Mutations in a minibinder against ribosomal protein L30

The target is the bacterial 50S ribosomal protein L30.

Target sequence: MAVKETTSNKTQEKTRTKAEAQKARSPEKQLKVKLVRSLIGRPKQQREVVKGLGLRKINSEATRKDCPEIWGMINKVRHLVEVEELEKK

Starting minibinder sequence: YRREARRFLRFVRRNFDGDIYEDIRDFIEDFLEGGPYTEEDIEQIFRDFRRIASDRNRPRVIRFYRFLKRVLRNR

The predicted pose of the binder on its target:
Amino acid sequence: MAVKETTSNKTQEKTRTKAEAQKARSPEKQLKVKLVRSLIGRPKQQREVVKGLGLRKINSEATRKDCPEIWGMINKVRHLVEVEELEKK
Amino acid sequence: YRREARRFLRFVRRNFDGDIYEDIRDFIEDFLEGGPYTEEDIEQIFRDFRRIASDRNRPRVIRFYRFLKRVLRNR
Repeated sequence: MAVKETTSNKTQEKTRTKAEAQKARSPEKQLKVKLVRSLIGRPKQQREVVKGLGLRKINSEATRKDCPEIWGMINKVRHLVEVEELEKK
Repeated sequence: YRREARRFLRFVRRNFDGDIYEDIRDFIEDFLEGGPYTEEDIEQIFRDFRRIASDRNRPRVIRFYRFLKRVLRNR
């Protein structure tokens, strides 16, 4: 009787409650993305991805939401940008 | 420095793809308007540009790179 209460109950409630709270109140999960390589000679698709991230010139920075779509874009141009995860202020 | 930049941009337009020309033009115009570029920034840009240039075109690219370093030094 003591064994079944210890493991599964704590893990499930803890994960579920935190996920819902973070989902509802996480507009502050952000990424700072900086263009650190020149776009000259890069394929048009990579240039468009960089532009979609809000980056126009070498050394420019943009703040974007930390979400799967933004990470997908970053991964396509990972060698052109530097990413810094921003915490809640 | 505009005269020199215009001659170079004409060379780039004739010898490189249009999207490369537009990228180089935007950089040169921003640099000449006083954009805050370091020598390292110019070196990186021209390293990539030199890499895509043919052997025939590469000396002209290198000469313009040296010209831009001189302009930066005189600021």

All structures and outcomes described here are computed predictions, with no laboratory measurement behind them.

(1) As a result of Y37P+I45N+D48S, predicted affinity decreases. The mutations put proline in a binder loop and remove a hydrophobic side chain and a negative charge from helix 3. Neither this candidate nor the starting design is placed reliably on the target, so contacts cannot explain the difference. The starting design remains the reference, meaning the best design so far, from which each new candidate is made.

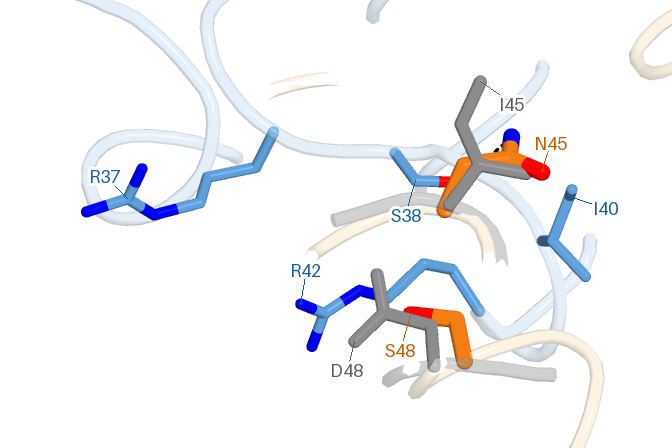
Binder mutations D48S and I45N near target Arg37, Ser38, Ile40 and Arg42, with old side chains in gray, new ones in orange and target residues in blue. These views use one predicted model apiece and draw its polar contacts as dashes; a bond that most other predictions lack is treated as absent in the text.

(2) The binder with I20T is predicted to outbind the reference. It now has a defined position on the target, with Thr20 of its helix 2 grazing target Ile40, Gly41 and Arg47. A smaller, more polar side chain may be easier to accommodate beside the arginine, although such light contacts leave the reason uncertain. I20T is carried forward.

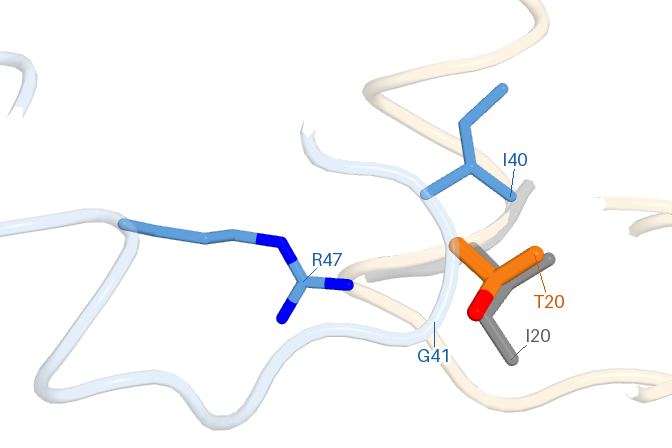
Binder mutation I20T beside target Ile40, Gly41 and Arg47.

(3) The modelled affinity of the D23E+Q44L+D48T candidate, set against the reference, comes out behind. In the reference, binder Asp23 forms a salt bridge with target Arg47, binder Gln44 hydrogen-bonds to the backbone of target Val36 and Ser38, and binder Asp48 hydrogen-bonds to target Ser38. The candidate has no dependable placement. A leucine side chain cannot make glutamine's hydrogen bonds, but any of the mutations could be responsible.

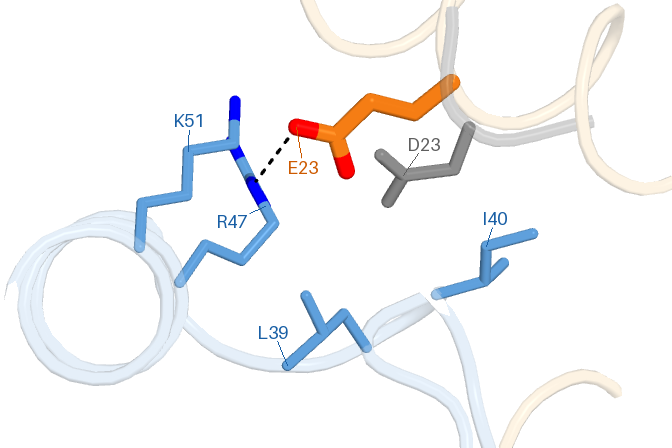
Binder mutation D23E with target Leu39, Ile40, Arg47 and Lys51.

(4) As a result of D26Y+Y37F+D41Q, predicted affinity increases greatly. Binder Tyr26 lies against target Lys57, where aspartate had no lasting contact, and binder Phe37 rests on target Ile58, which tyrosine only brushed. Binder Gln41 keeps its predecessor's hydrogen bond to target Asn59 and also bonds to the backbone of target Val36. Elsewhere, binder Asp30, Pro36 and Ile45 gain contacts with target Lys57, Asn59 and Ile58 respectively, while binder Gln44 and Asp48 give up the hydrogen bonds described above. A closer fit along target residues 57 to 59 plausibly outweighs those losses, though no single mutation can be credited. All three enter the reference.

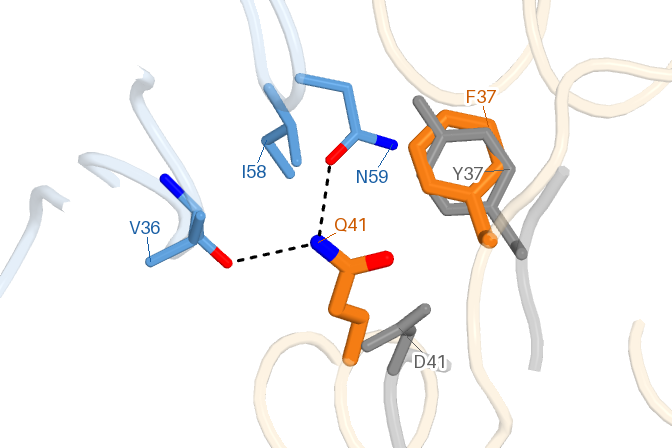
Binder mutations D41Q and Y37F near target Val36, Ile58 and Asn59, with the old binder superimposed on the new pose.

(5) The binder with Q44D is predicted to underperform the reference. Binder Gln44, in helix 3, lies against target Arg37 and hydrogen-bonds to it. Aspartate exchanges these contacts for a salt bridge, and binder Gln41 loses its bond to the backbone of target Val36. In this background, the new charge pair apparently does not repay what is lost.

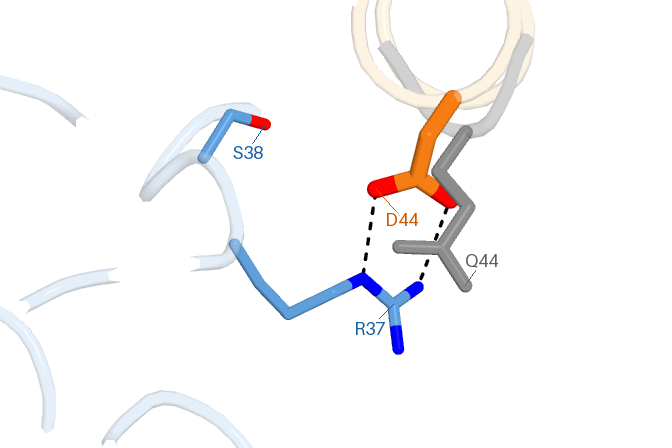
Binder mutation Q44D beside target Arg37 and Ser38.

(6) Set against the reference, the computed affinity of the D30V+F37Y+I45F candidate comes out far behind. Valine removes the charge that pairs binder Asp30 with target Lys57. The other mutations add a hydroxyl to binder Phe37 and bulk at binder Ile45, both of which rest on target Ile58. No convincing complex emerges, which could reflect the lost salt bridge, crowding around that target isoleucine, or both.

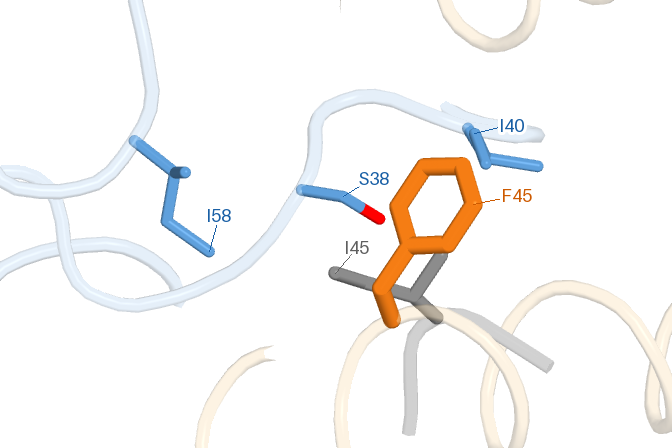
Binder mutation I45F with target Ser38, Ile40 and Ile58.

(7) As a result of D23S+F37I+I52E, expected affinity decreases sharply. Serine cannot reproduce the salt bridge from binder Asp23 to target Arg47, and isoleucine replaces the ring that covered target Ile58. Glutamate puts a charge where binder Ile52 met the nonpolar target Ile40. The binder's placement becomes uncertain, and the three effects cannot be separated.

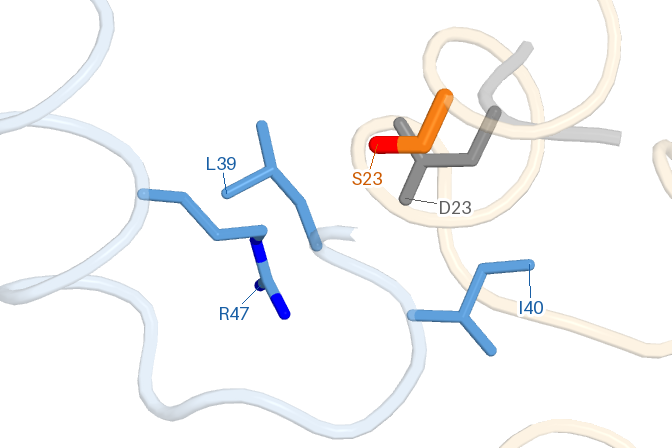
Binder mutation D23S near target Leu39, Ile40 and Arg47.

(8) The binder with D19Q is expected to bind less well than the reference. Binder Asp19, in helix 2, forms salt bridges with target Lys44 and Arg47, whereas neutral glutamine only leans on the arginine. Binder Asp30 also loses its packing against target Lys57, and binder Asp48 its salt bridge to target Arg37. This basic patch appears to favor a negative charge at binder position 19.

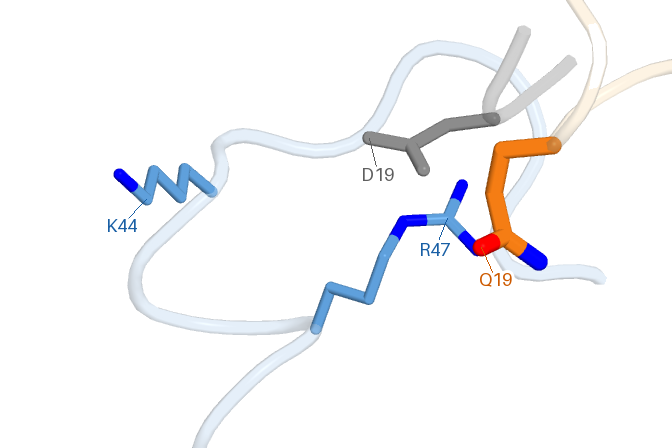
Binder mutation D19Q beside target Lys44 and Arg47.

(9) The predicted affinity of the D19E candidate comes out behind that of the reference. Glutamate keeps the salt bridge to target Arg47 but not that to target Lys44. Binder Phe49 gains packing against target Ile40, while binder Asp48 again loses its pairing with target Arg37. Since the charge is unchanged, the shorter reach of aspartate seems to matter as well.

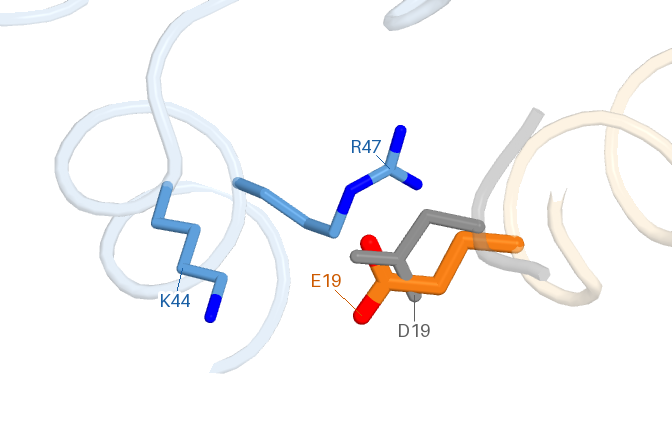
Binder mutation D19E beside target Lys44 and Arg47.

(10) As a result of D23V+P36Y+F37Q, modelled affinity falls steeply. Valine removes the acid facing target Arg47. In the binder loop, tyrosine replaces Pro36, whose backbone hydrogen-bonds to target Asn59, and polar glutamine replaces the ring on target Ile58. With no reliable bound arrangement, the loss cannot be divided between helix and loop.

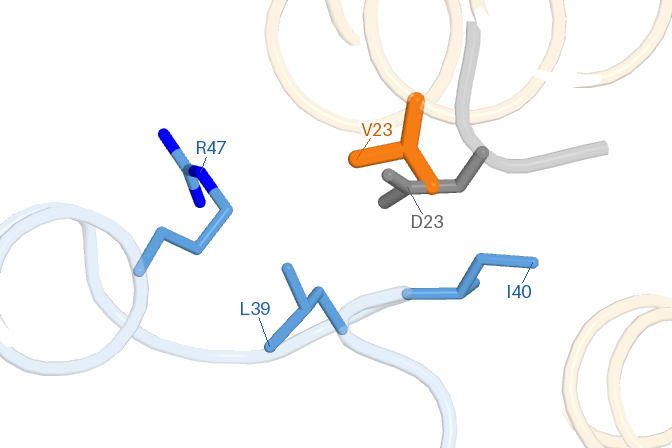
Binder mutation D23V with target Leu39, Ile40 and Arg47.

(11) The binder with F49L is predicted to outbind the reference. At this helix 3 position, phenylalanine and leucine alike only skim target Ile40, so the direct contact explains little. Binder Thr20, however, now settles against that isoleucine, suggesting that leucine lets the binder's helices fit around it better. F49L is carried forward.

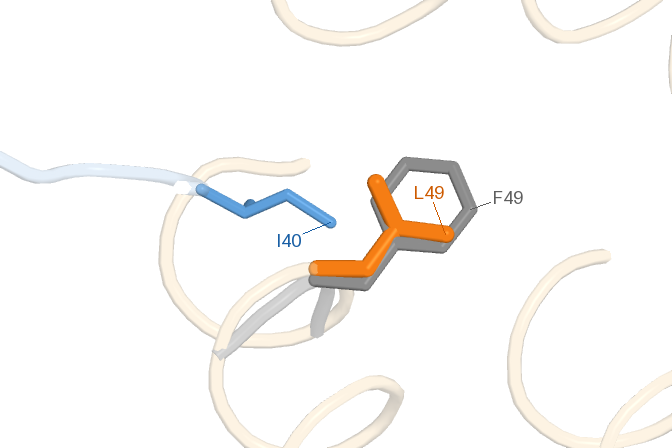
Binder mutation F49L next to target Ile40.

(12) The computed affinity of the D23G candidate, set against the reference, comes out far behind. Binder Asp23 both pairs with target Arg47 and presses on target Ile40, whereas glycine keeps only a faint contact with the latter. Binder Leu49 gains packing on that isoleucine as binder Ile52 loses it. This single mutation shows the importance of the aspartate, probably through its contacts, though glycine may also destabilize helix 2.

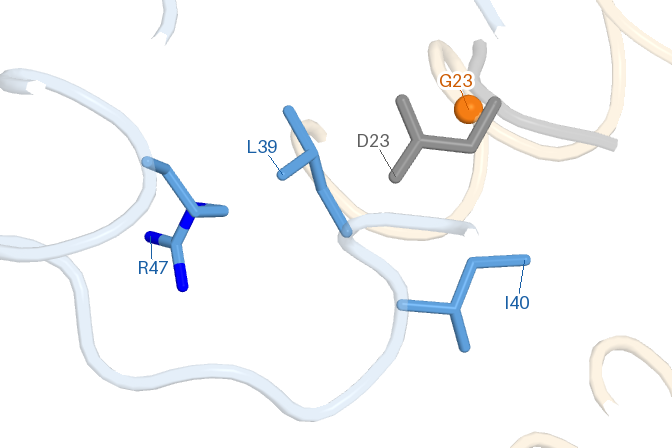
Binder mutation D23G near target Leu39, Ile40 and Arg47.

(13) As a result of D19S+Q44N+I52E, predicted affinity decreases greatly. The candidate loses an acid paired with target Arg47, shortens the amide resting on target Arg37, and puts a charge in the position facing target Ile40. It finds no settled placement. The outcome agrees with the other replacements of binder Asp19, but the accompanying mutations may share the cost.

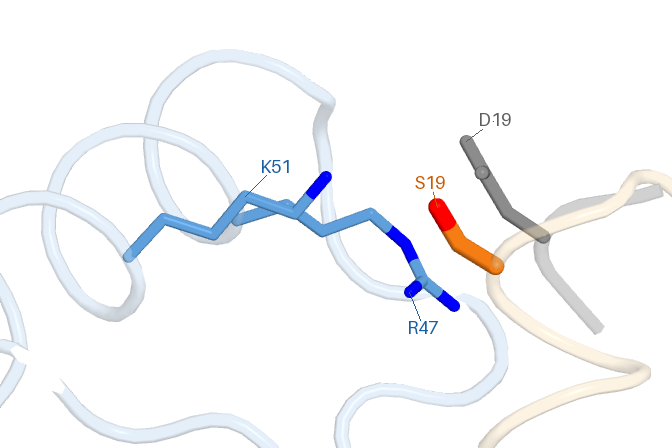
Binder mutation D19S with target Arg47 and Lys51.

(14) The binder with F37E+L49F+R51M is predicted to underperform the reference by a wide margin. Binder Leu49 and Arg51 have only marginal contact around target Ile40, whereas binder Phe37 sits against target Ile58. Exchanging that ring for a carboxylate is a likely cause, but the candidate also undoes the favorable F49L, and its position is too uncertain for new contacts to be read.

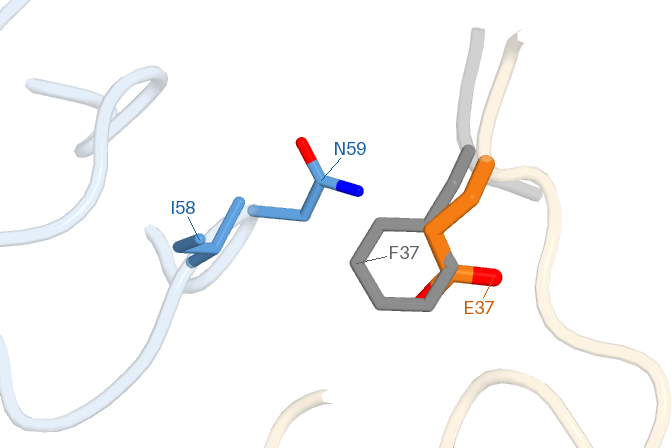
Binder mutation F37E near target Ile58 and Asn59, with the candidate superimposed on the reference pose.

(15) Set against the reference, the modelled affinity of the D19E+T20I+L49V candidate comes out far behind. Binder Glu19 keeps the salt bridge to target Arg47 without aspartate's packing. Binder Ile20 only grazes target Ile40, where threonine sat closely, and binder Asp48 loses its packing there too. Binder Val49 and Ile52 gain contact with target Ile40 and Gly41 respectively, apparently without compensating. The result fits the earlier single mutations at binder positions 19 and 20.

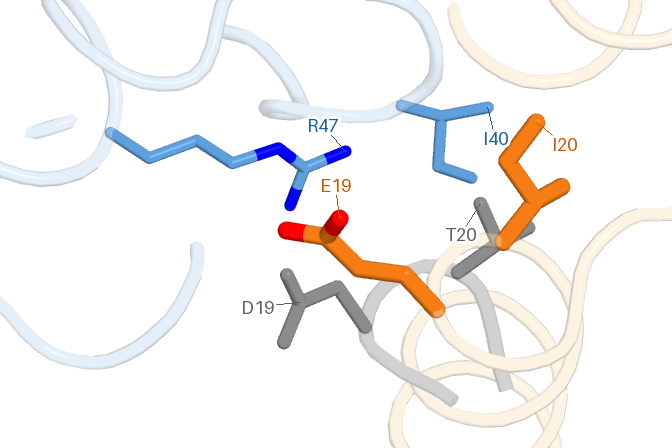
Binder mutations D19E and T20I beside target Ile40 and Arg47.

(16) As a result of D30A+D48N+L49Y, expected affinity drops sharply. The mutations neutralize binder Asp30 and Asp48, the salt-bridge partners of target Lys57 and Arg37, and return an aromatic ring to binder position 49. No trustworthy complex is obtained. Lost charge complementarity and added bulk are both plausible causes.

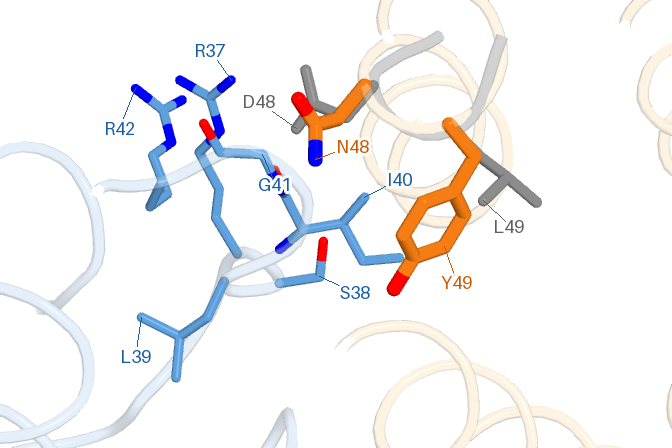
Binder mutations D48N and L49Y along target Arg37 to Arg42, with the candidate superimposed on the reference pose.

(17) The binder with D23H is predicted to underperform the reference. Histidine lies against target Leu39 and Ile40 but makes no salt bridge to target Arg47, and binder Asp19 stops packing against that arginine. The penalty is milder than with glycine, which suggests that packing supplies part of what binder position 23 needs and that charge also contributes.

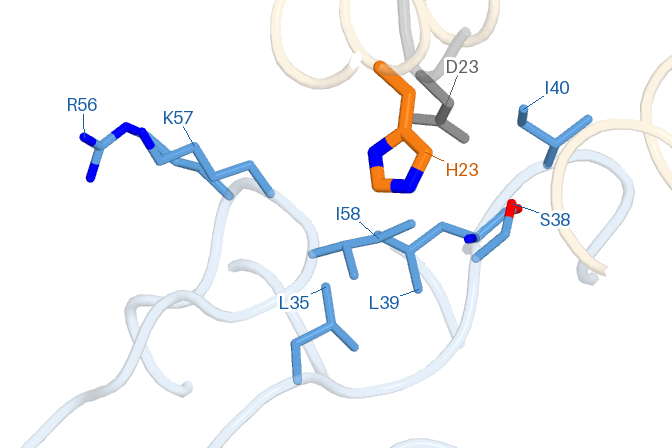
Binder mutation D23H among target Leu35, Ser38, Leu39, Ile40, Arg56, Lys57 and Ile58.

(18) The predicted affinity of the E22W+Q44D+I52V candidate, set against the reference, comes out ahead. Binder position 22 has no persistent target contact before or after, and binder Val52 preserves isoleucine's packing against target Ile40. Binder Asp44 forms a salt bridge with target Arg37, on which glutamine merely rested. Binder Asp48 regains its hydrogen bond to target Ser38, while binder Asp30 loses packing against target Lys57. Because Q44D alone was unfavorable in candidate 5, the gain may come from its companions or depend on the background, which now includes F49L. All three mutations are carried forward.

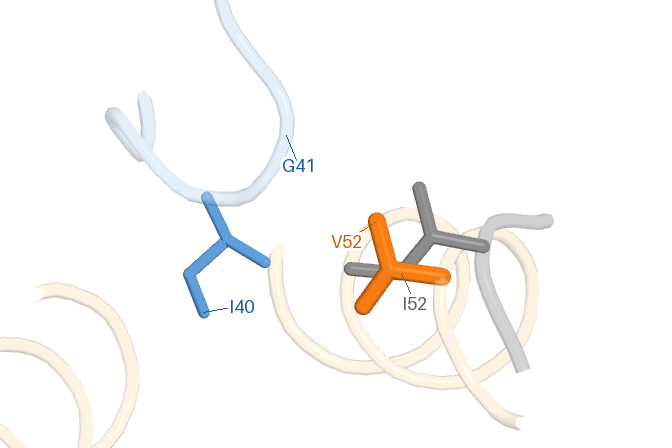
Binder mutation I52V beside target Ile40 and Gly41.

(19) As a result of D23N+I24T+L49Q, computed affinity decreases greatly. Asparagine resembles binder Asp23 in shape but lacks its charge for target Arg47. The other mutations bring polar groups to binder position 24, which lay against target Ile40, and position 49, which skimmed it. The candidate has no well-defined placement, perhaps because both the salt bridge and the nonpolar contact are disturbed.

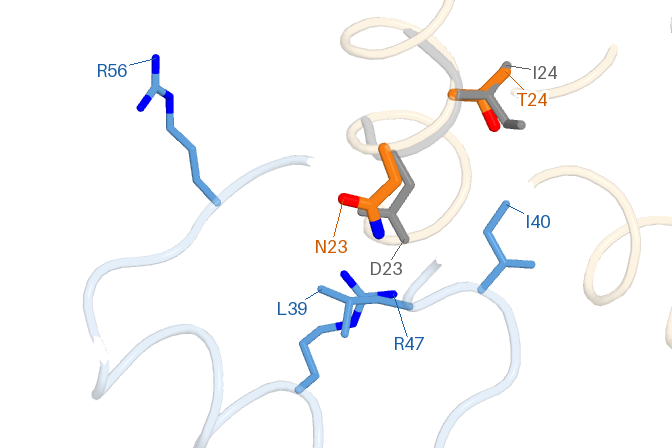
Binder mutations D23N and I24T near target Leu39, Ile40, Arg47 and Arg56, with the candidate superimposed on the reference pose.

The best design overall is candidate 18, which carries I20T+E22W+D26Y+Y37F+D41Q+Q44D+F49L+I52V. Its interface is modelled with confidence, and it is predicted to bind far better than the starting design.

Final sequence: YRREARRFLRFVRRNFDGDTYWDIRYFIEDFLEGGPFTEEQIEDIFRDLRRVASDRNRPRVIRFYRFLKRVLRNR

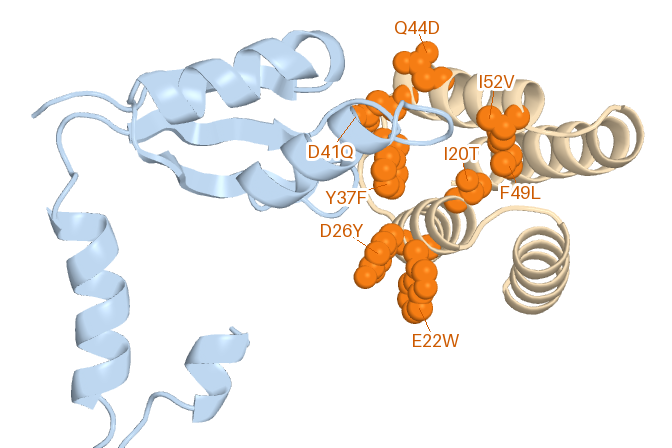
The whole final complex, with the target in pale blue, the binder in pale orange and the side chains that differ from the start as orange spheres.

The predictions favor a binder that covers target Ile40 and Ile58 and meets the surrounding basic residues with acids. The clearest preferences are for aspartate at binder positions 19 and 23, both paired with target Arg47. Every candidate that replaces either fares worse, even when glutamate preserves the charge. Binder Asp30, Asp44 and Asp48 pair with target Lys57, Arg37 and Arg42 in the final design, but their separate value is less certain, and Q44D shows that a new salt bridge need not raise predicted affinity.

Around target Ile40, the favored binder side chains are of modest size: Thr20 and Leu49, each supported by a single mutation, together with Ile24 and Val52. Target Ile58 is covered by the hydrophobic binder residues Phe37 and Ile45. Beside them, binder Tyr26 lies on target Lys57, and the amide of binder Gln41 hydrogen-bonds to target Asn59 and the backbone of target Val36.

The predictions argue against removing or lengthening the acids at binder positions 19 and 23, and against isoleucine at 20 or an aromatic ring at 49. On the weaker evidence of combined mutations, they also disfavor replacing binder Phe37 or Ile45 and putting polar or charged side chains at binder positions 24 and 52.